# Tuning a minibinder against a CENP-V/GFA domain

The starting design is an 80-residue helical minibinder that rests its first two helices, and the loop between them, against a CENP-V/GFA domain-containing protein from Rhodobacterales. All structures and binding outcomes here come from computation, not measurement.

Target sequence: MGIAKGLTRDRLPELVKDEIAPGADDLPTGRCMCGKVSFQIKRPVEMVFANHDAVSRRRSGGVALTLMVRAVNTVFCGWGHLVHYPVSGNENACFCRVCGTPMLTYYLAPAPMNGMAQLSAGALDSTEGLRLAADICADEKPDYYAFEGERRSISSEEVGSRFFAGN

Starting binder: SEEEEEEKRLLKELFNRIMERAKDEYSDEEWPLLFLKVAAMVAHGELLQIVNKEGAKLKGMSDEEFDKVYKEAIEVAKKS

Folding the sequences together gives this model.
């Protein structure tokens, strides 16, 4: 199972040959530990989402802190170094084959997530201007950690039903 | 009950339709928060209240009815 068959032209990242320099074009950039995968988001971003579900915790090794973006608004160098692991029939989690850094999860179908990606906030070159905007799957958050502050939360049932249209 | 399950399914379909249209109208900076706000409106019964207020049919909603529901749902979400 690789990428791509469920992605259309209007839902694919732009792929480039050269490593994306940190801060290029004054847009958000990120990379894996070894630098073989790098990316840029073509839009300003502010919101970080905390994903507390068991799958997200297992995949990331902690709470998964992500940026939600449209895949077409991203640029990647080193895309071929990503391992694409099928978390489900509609979701692929990607990490660098060399250093193991989790880089993104992308969605194949159905609407409305088709064409969306969640990029690892931990891969970002700069954390300036970001805020923790919401807790996703808050009902699955274990007791051993907590984040300060108030923010929106949404349950695993609410998220699940939104992602599996027409069941 | 079976009526409650059908209602949940139809509200899920409506939610999906609203958010799919919103992808065309709202940026990557806006859309994810709108997603969470409209999801909360579904969970709290507010989306169904909007459907009823606009006189729309939850089952078999017309394109014109959808347009009215969409506009009100987004307006409410942006205020919250």
């Amino acid at each position: 199972m690789g990428i791509a068959k469920g992605l259309t032209r209007d839902r694919l990242p732009e792929l480039v040959k050269d490593e994306i320099a940190p801060g290029a074009d004054d847009l958000p950039t990120g990379r894996c530990m070894c630098g073989k995968v790098s990316f840029q988001i073509k839009r300003p971003v502010e919101m970080v989402f905390a994903n507390h579900d068991a799958v997200s915790r297992r995949r990331s090794g902690g709470v998964a802190l992500t940026l939600m973006v449209r895949a077409v608004n991203t640029v990647f160098c080193g895309w071929g170094h990503l391992v694409h692991y099928p978390v489900s029939g509609n979701e692929n989690a990607c990490f660098c084959r060399v250093c193991g850094t989790p880089m993104l999860t992308y969605y194949l179908a159905p609407a409305p997530m088709n064409g969306m990606a969640q990029l690892s906030a931990g891969a970002l070159d700069s954390t300036e201007g970001l805020r923790l905007a919401a807790d996703i799957c808050a009902d699955e958050k274990p007791d051993y950690y907590a984040f300060e502050g108030e923010r929106r939360s949404i349950s695993s049932e609410e998220v699940g039903s939104r992602f599996f249209a027409g069941n | 009950s079976e009526e409650e399950e059908e209602e949940k399914r139809l509200l899920k379909e409506l939610f999906n339709r609203i958010m799919e249209r919103a992808k065309d109208e709202y940026s990557d900076e806006e859309w994810p928060l709108l997603f969470l706000k409209v999801a909360a409106m579904v969970a709290h019964g507010e989306l169904l209240q909007i459907v009823n207020k606009e006189g729309a049919k939850l089952k078999g909603m017309s394109d014109e009815e959808f347009d009215k529901v969409y506009k009100e749902a987004i307006e409410v979400a942006k205020k919250s």

Binder helix 1 runs past the target's A111–P112 loop. In the binder's connecting loop, D28 forms a salt bridge with target R70. Helix 2 lays W31, P32, F35 and L36 across a hydrophobic surface that includes target F49, P112, M113 and I154, then continues toward target E158.

## Trial 1

Q: What does E20→N do in helix 1?

A: It performs on a par with the starting design in silico and is not kept. Both side chains lean on target A111, so the charge seems unimportant here. Binder K23 loses touch with target M116 at no evident cost.

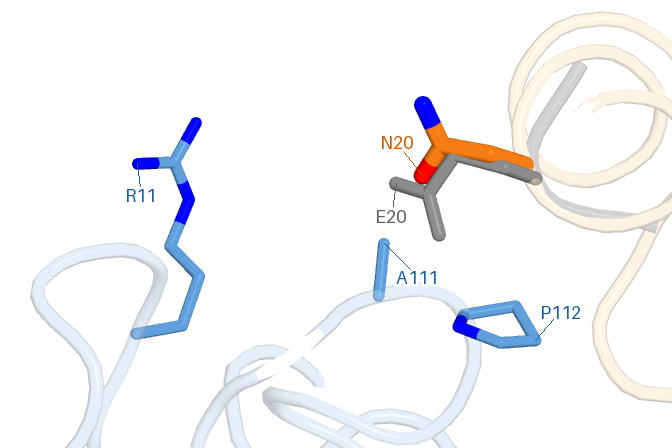
E20→N near target R11, A111 and P112, with the old side chain gray, the new one orange and target residues blue. Throughout, dashed lines are the polar contacts of just the one model drawn; only those that persist from model to model count as bonds in the text.

## Trial 2

Q: How does F15→Y/D28→N fare?

A: The pair underperforms the starting design in silico. Binder F15 lay against target R162, while D28 bonded to target R70 and N73. Asparagine lacks the charge for a salt bridge, which may matter, but the variant has no reliable pose and neither mutation is tested alone.

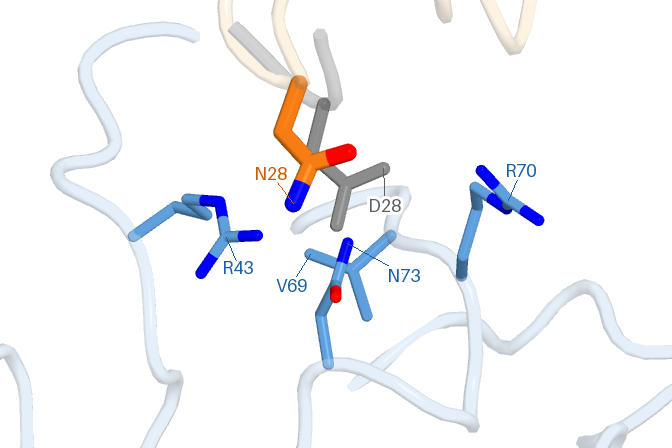
D28→N with target R43, V69, R70 and N73.

## Trial 3

Q: What about D28→N/A43→D?

A: This also underperforms in silico, so the starting design remains the current lead. No dependable pose emerges. Besides neutralizing binder D28, the variant puts an acid where A43 touched target E158. Lost attraction, new repulsion or both could be responsible.

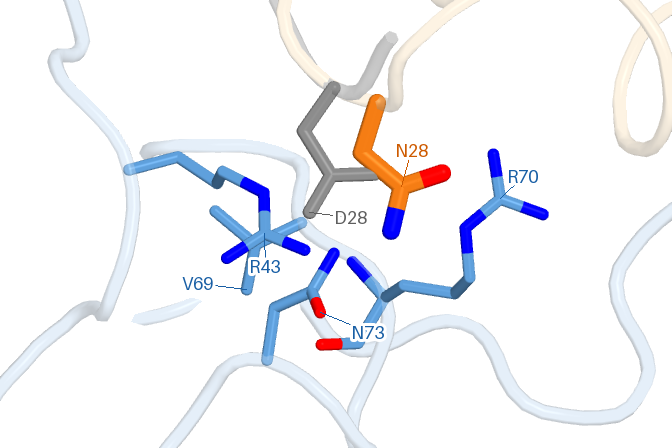
D28→N laid onto the earlier pose, beside target R43, V69, R70 and N73.

## Trial 4

Q: What follows from A40→Q in helix 2?

A: It outperforms the starting design in silico by a wide margin and becomes the current lead. Alanine only grazed target R152. Glutamine hydrogen-bonds to target R152, E158 and the backbone of S153, and rests against I154. Its longer reach and an amide that both donates and accepts hydrogen bonds probably suit this site of mixed charge.

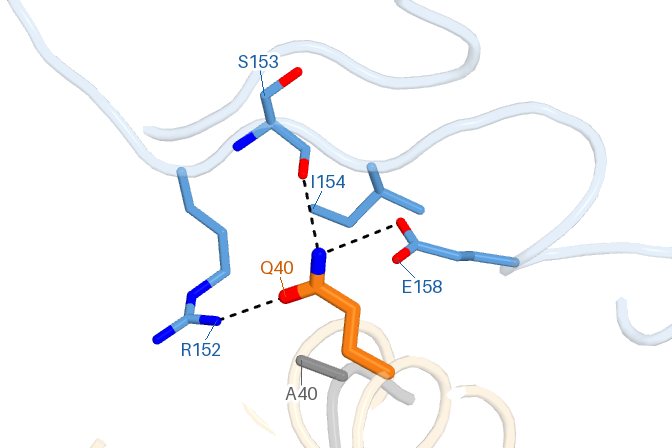
A40→Q among target R152, S153, I154 and E158.

## Trial 5

Q: Does E29→Q in the loop make a difference?

A: In silico it underperforms the current lead. Glutamate sat against target P44 and V45, whereas glutamine leaves P44 and hydrogen-bonds to the backbone of target E46 and M47. These contacts do not explain the decline.

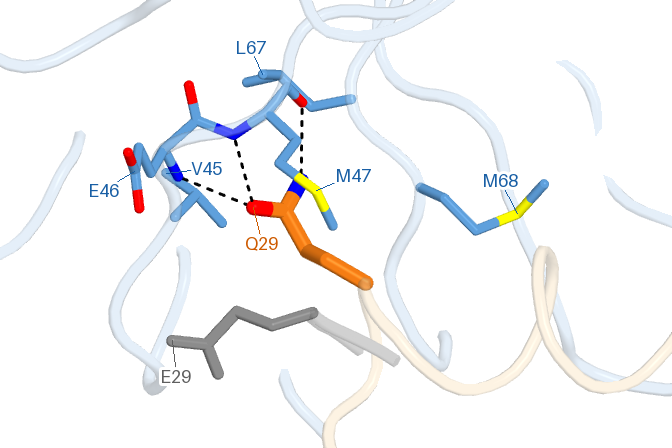
E29→Q near target V45, E46 and M47, with the old binder laid onto the new pose.

## Trial 6

Q: What happens with A43→Y?

A: The variant outperforms the current lead in silico, and Y43 is carried forward with Q40. Tyrosine keeps alanine's contact with target E158 and also reaches E157, lying against it and forming a hydrogen bond. A broad ring tipped with a hydroxyl appears to fit this acidic stretch of target helix.

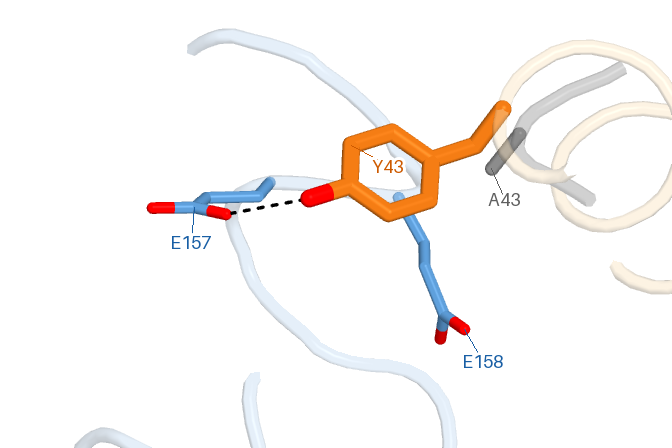
A43→Y beside target E157 and E158.

## Trial 7

Q: How does E20→I/Q40→A compare?

A: It underperforms the current lead badly in silico. Isoleucine touches target A111 and P112 just as glutamate did, but alanine gives up the hydrogen bonds to target R152, S153 and E158. Since trial 4 isolates position 40, that reversal is the likelier cause.

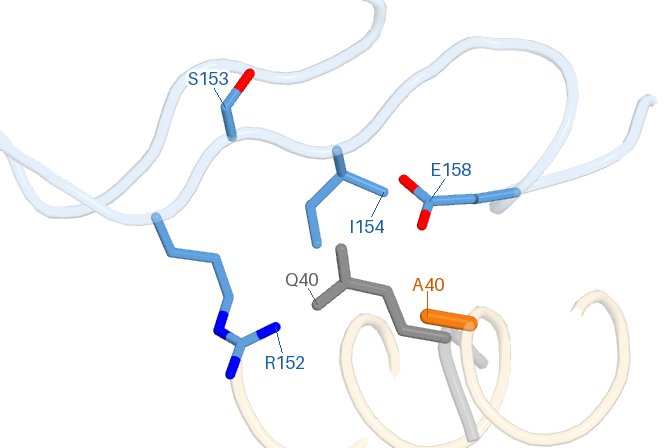
Q40→A with target R152, S153, I154 and E158.

## Trial 8

Q: What is the effect of Y43→R?

A: Arginine heavily underperforms tyrosine in silico. Although it might be expected to pair with target E157 or E158, it leaves both and hydrogen-bonds to S161. The pose shifts, parting binder N16 from target P112 and binder Y26 from target R70. Nearby opposite charges do not guarantee a salt bridge.

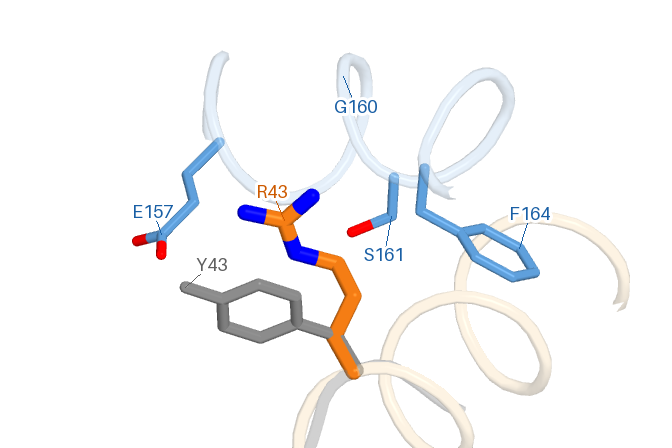
Y43→R near target E157, S161 and F164, with the old binder laid onto the new pose.

## Trial 9

Q: Where does K23→H/S27→D leave the design?

A: Together they outperform the current lead in silico, and both are kept. Histidine retains lysine's hydrogen bond to the target's P112 backbone, drops the one to N114, and adds a side-chain bond to R70 and contact with M116. Where serine merely brushed target R70, aspartate forms salt bridges with R43 and R70 and hydrogen-bonds to N73, while binder D28 gives up its own bridge to R70. An extra acid plausibly suits this basic patch, but the credit cannot be divided between the mutations.

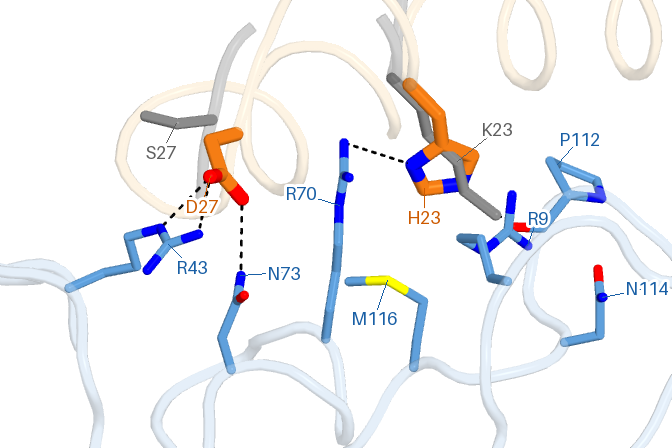
K23→H/S27→D with target R43, R70, N73, P112, N114 and M116.

## Trial 10

Q: What comes of A39→F/S80→T?

A: In silico, the pair underperforms the current lead by a long way. Threonine preserves serine's hydrogen bonds to target R152. Binder A39 scarcely reached the target, whereas phenylalanine presses against I154, E158 and F164. Elsewhere, binder H23 loses its bond to target P112. The bulky ring may unsettle the fit, though it is not tested alone.

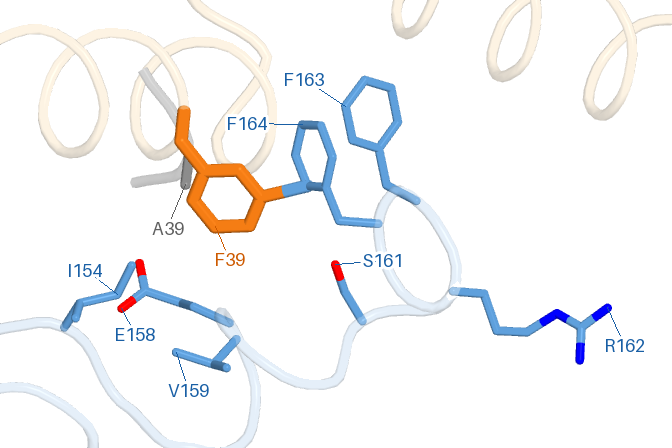
A39→F amid target residues including I154, E158 and F164.

## Trial 11

Q: How does the design respond to F15→Q/W31→Q?

A: It sharply underperforms the current lead in silico and cannot be placed on the target with confidence. Binder F15 had no consistent contact in the lead, but W31 covered target P112, M113 and M116. Replacing that large ring with a polar amide is the more plausible cause, although F15 could also support the binder's fold.

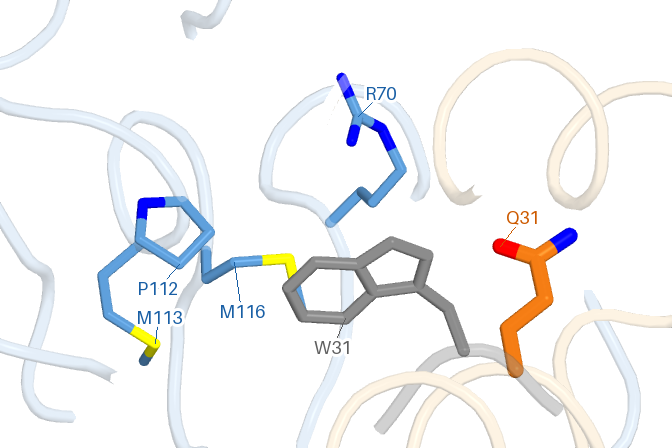
W31→Q with target R70, P112, M113 and M116.

## Trial 12

Q: What does V42→A change?

A: The variant runs level with the current lead in silico and is not adopted. Valine had no lasting contact with the target, and alanine only skims R162, suggesting a peripheral position. Binder Q40 gains contact with target R152 without apparent benefit.

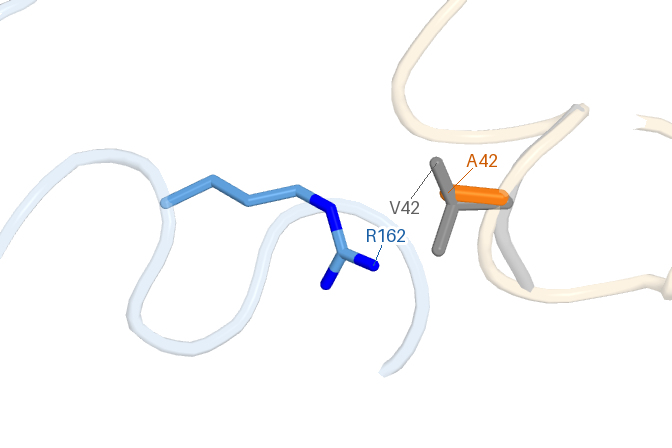
V42→A near target R162.

## Trial 13

Q: How does D28→E turn out?

A: Glutamate greatly underperforms aspartate in silico. It still hydrogen-bonds to target N73 and the R70 backbone, but no longer nestles against R70. Binder D27 loses its salt bridge to R70 and its bond to N73, and binder H23 its bond to target P112. With the charge unchanged, the extra methylene probably disturbs a closely fitted network.

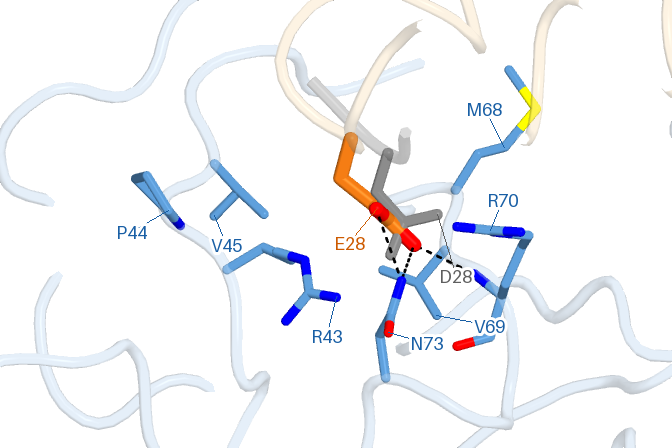
D28→E with target R43, V69, R70 and N73.

## Trial 14

Q: What results from D27→Y/Y43→N?

A: This combination severely underperforms the current lead in silico, with no trustworthy pose. It removes the acid that paired with target R43 and R70, along with the ring that met E157 and E158. Trials 6 and 8 suggest that losing binder Y43 is costly, while the share due to position 27 is unknown.

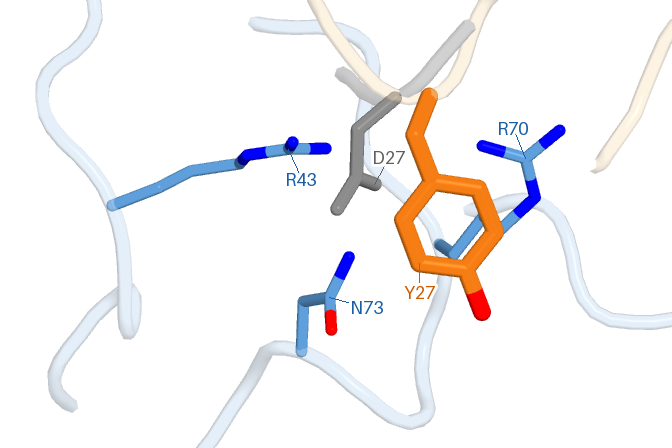
D27→Y beside target R43, R70 and N73.

## Trial 15

Q: And D28→G/F35→V?

A: The variant underperforms in silico, falling far behind the current lead. Glycine forfeits the hydrogen bonds to target R70 and N73 and may loosen the loop. Valine touches target M116 in place of the P112, M113 and F163 that phenylalanine reached. The binder shifts, and its H23 loses bonds to target R70 and P112. Either mutation could contribute.

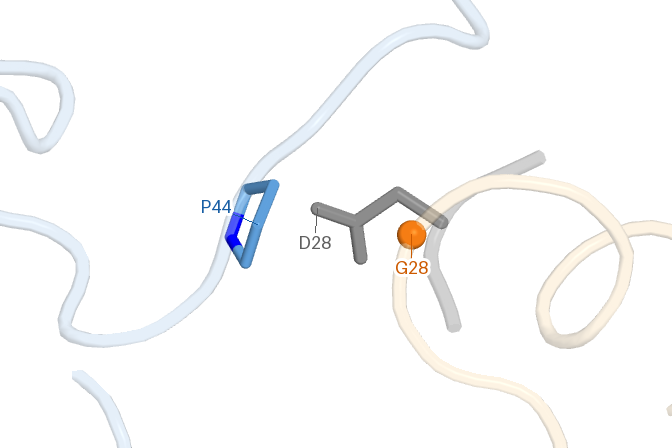
D28→G near target P44, with the old binder laid onto the new pose.

## Trial 16

Q: What does Y26→F do in the loop?

A: It roughly matches the current lead in silico, so tyrosine stays. Binder Y26 hydrogen-bonded to target R70 through its own backbone, while phenylalanine makes no persistent contact. Neither that bond nor the hydroxyl appears essential.

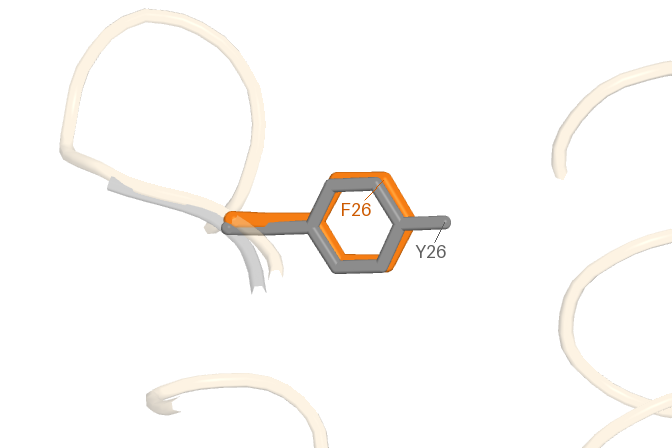
Y26→F, with no target residue near enough to be drawn.

## What the target wants from a binder

The best design carries K23→H/S27→D/A40→Q/A43→Y. It far outperforms the starting design in silico, and its interface is predicted with confidence.

Final binder: SEEEEEEKRLLKELFNRIMERAHDEYDDEEWPLLFLKVAQMVYHGELLQIVNKEGAKLKGMSDEEFDKVYKEAIEVAKKS

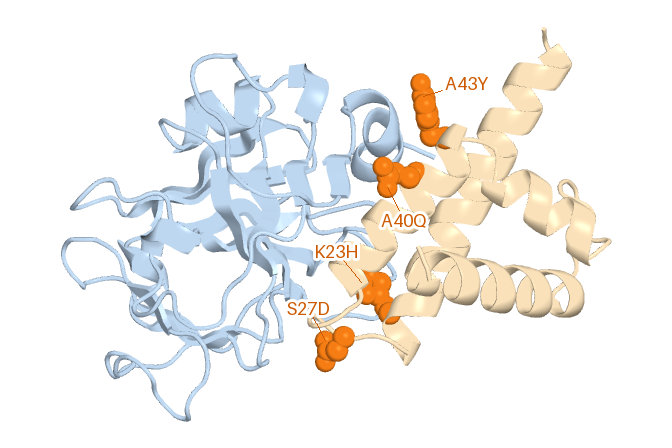
The final complex, with the target pale blue, the binder pale orange and side chains that differ from the start as orange spheres.

On binder helix 2, the predictions favor neutral side chains that can reach out and hydrogen-bond: glutamine at 40 for target R152, S153 and E158, and tyrosine at 43 for E157. Single mutations support both. Around the loop, they favor short acids at 27 and 28 facing target R43, R70 and N73, with histidine at 23, although H23 and D27 are supported only as a pair. Binder W31 and F35 cover the hydrophobic patch around target P112 and M113, and paired mutations suggest keeping both large and aromatic. Binder positions 20, 26 and 42 tolerate the modest changes tried singly.

The predictions argue against a longer acid at binder position 28, glutamine at 29, alanine at 40 and arginine at 43 and, less certainly, against a neutral residue at 28 or a bulky ring at 39. Added contacts appear to help most when they leave the surrounding hydrogen bonds and the pose intact.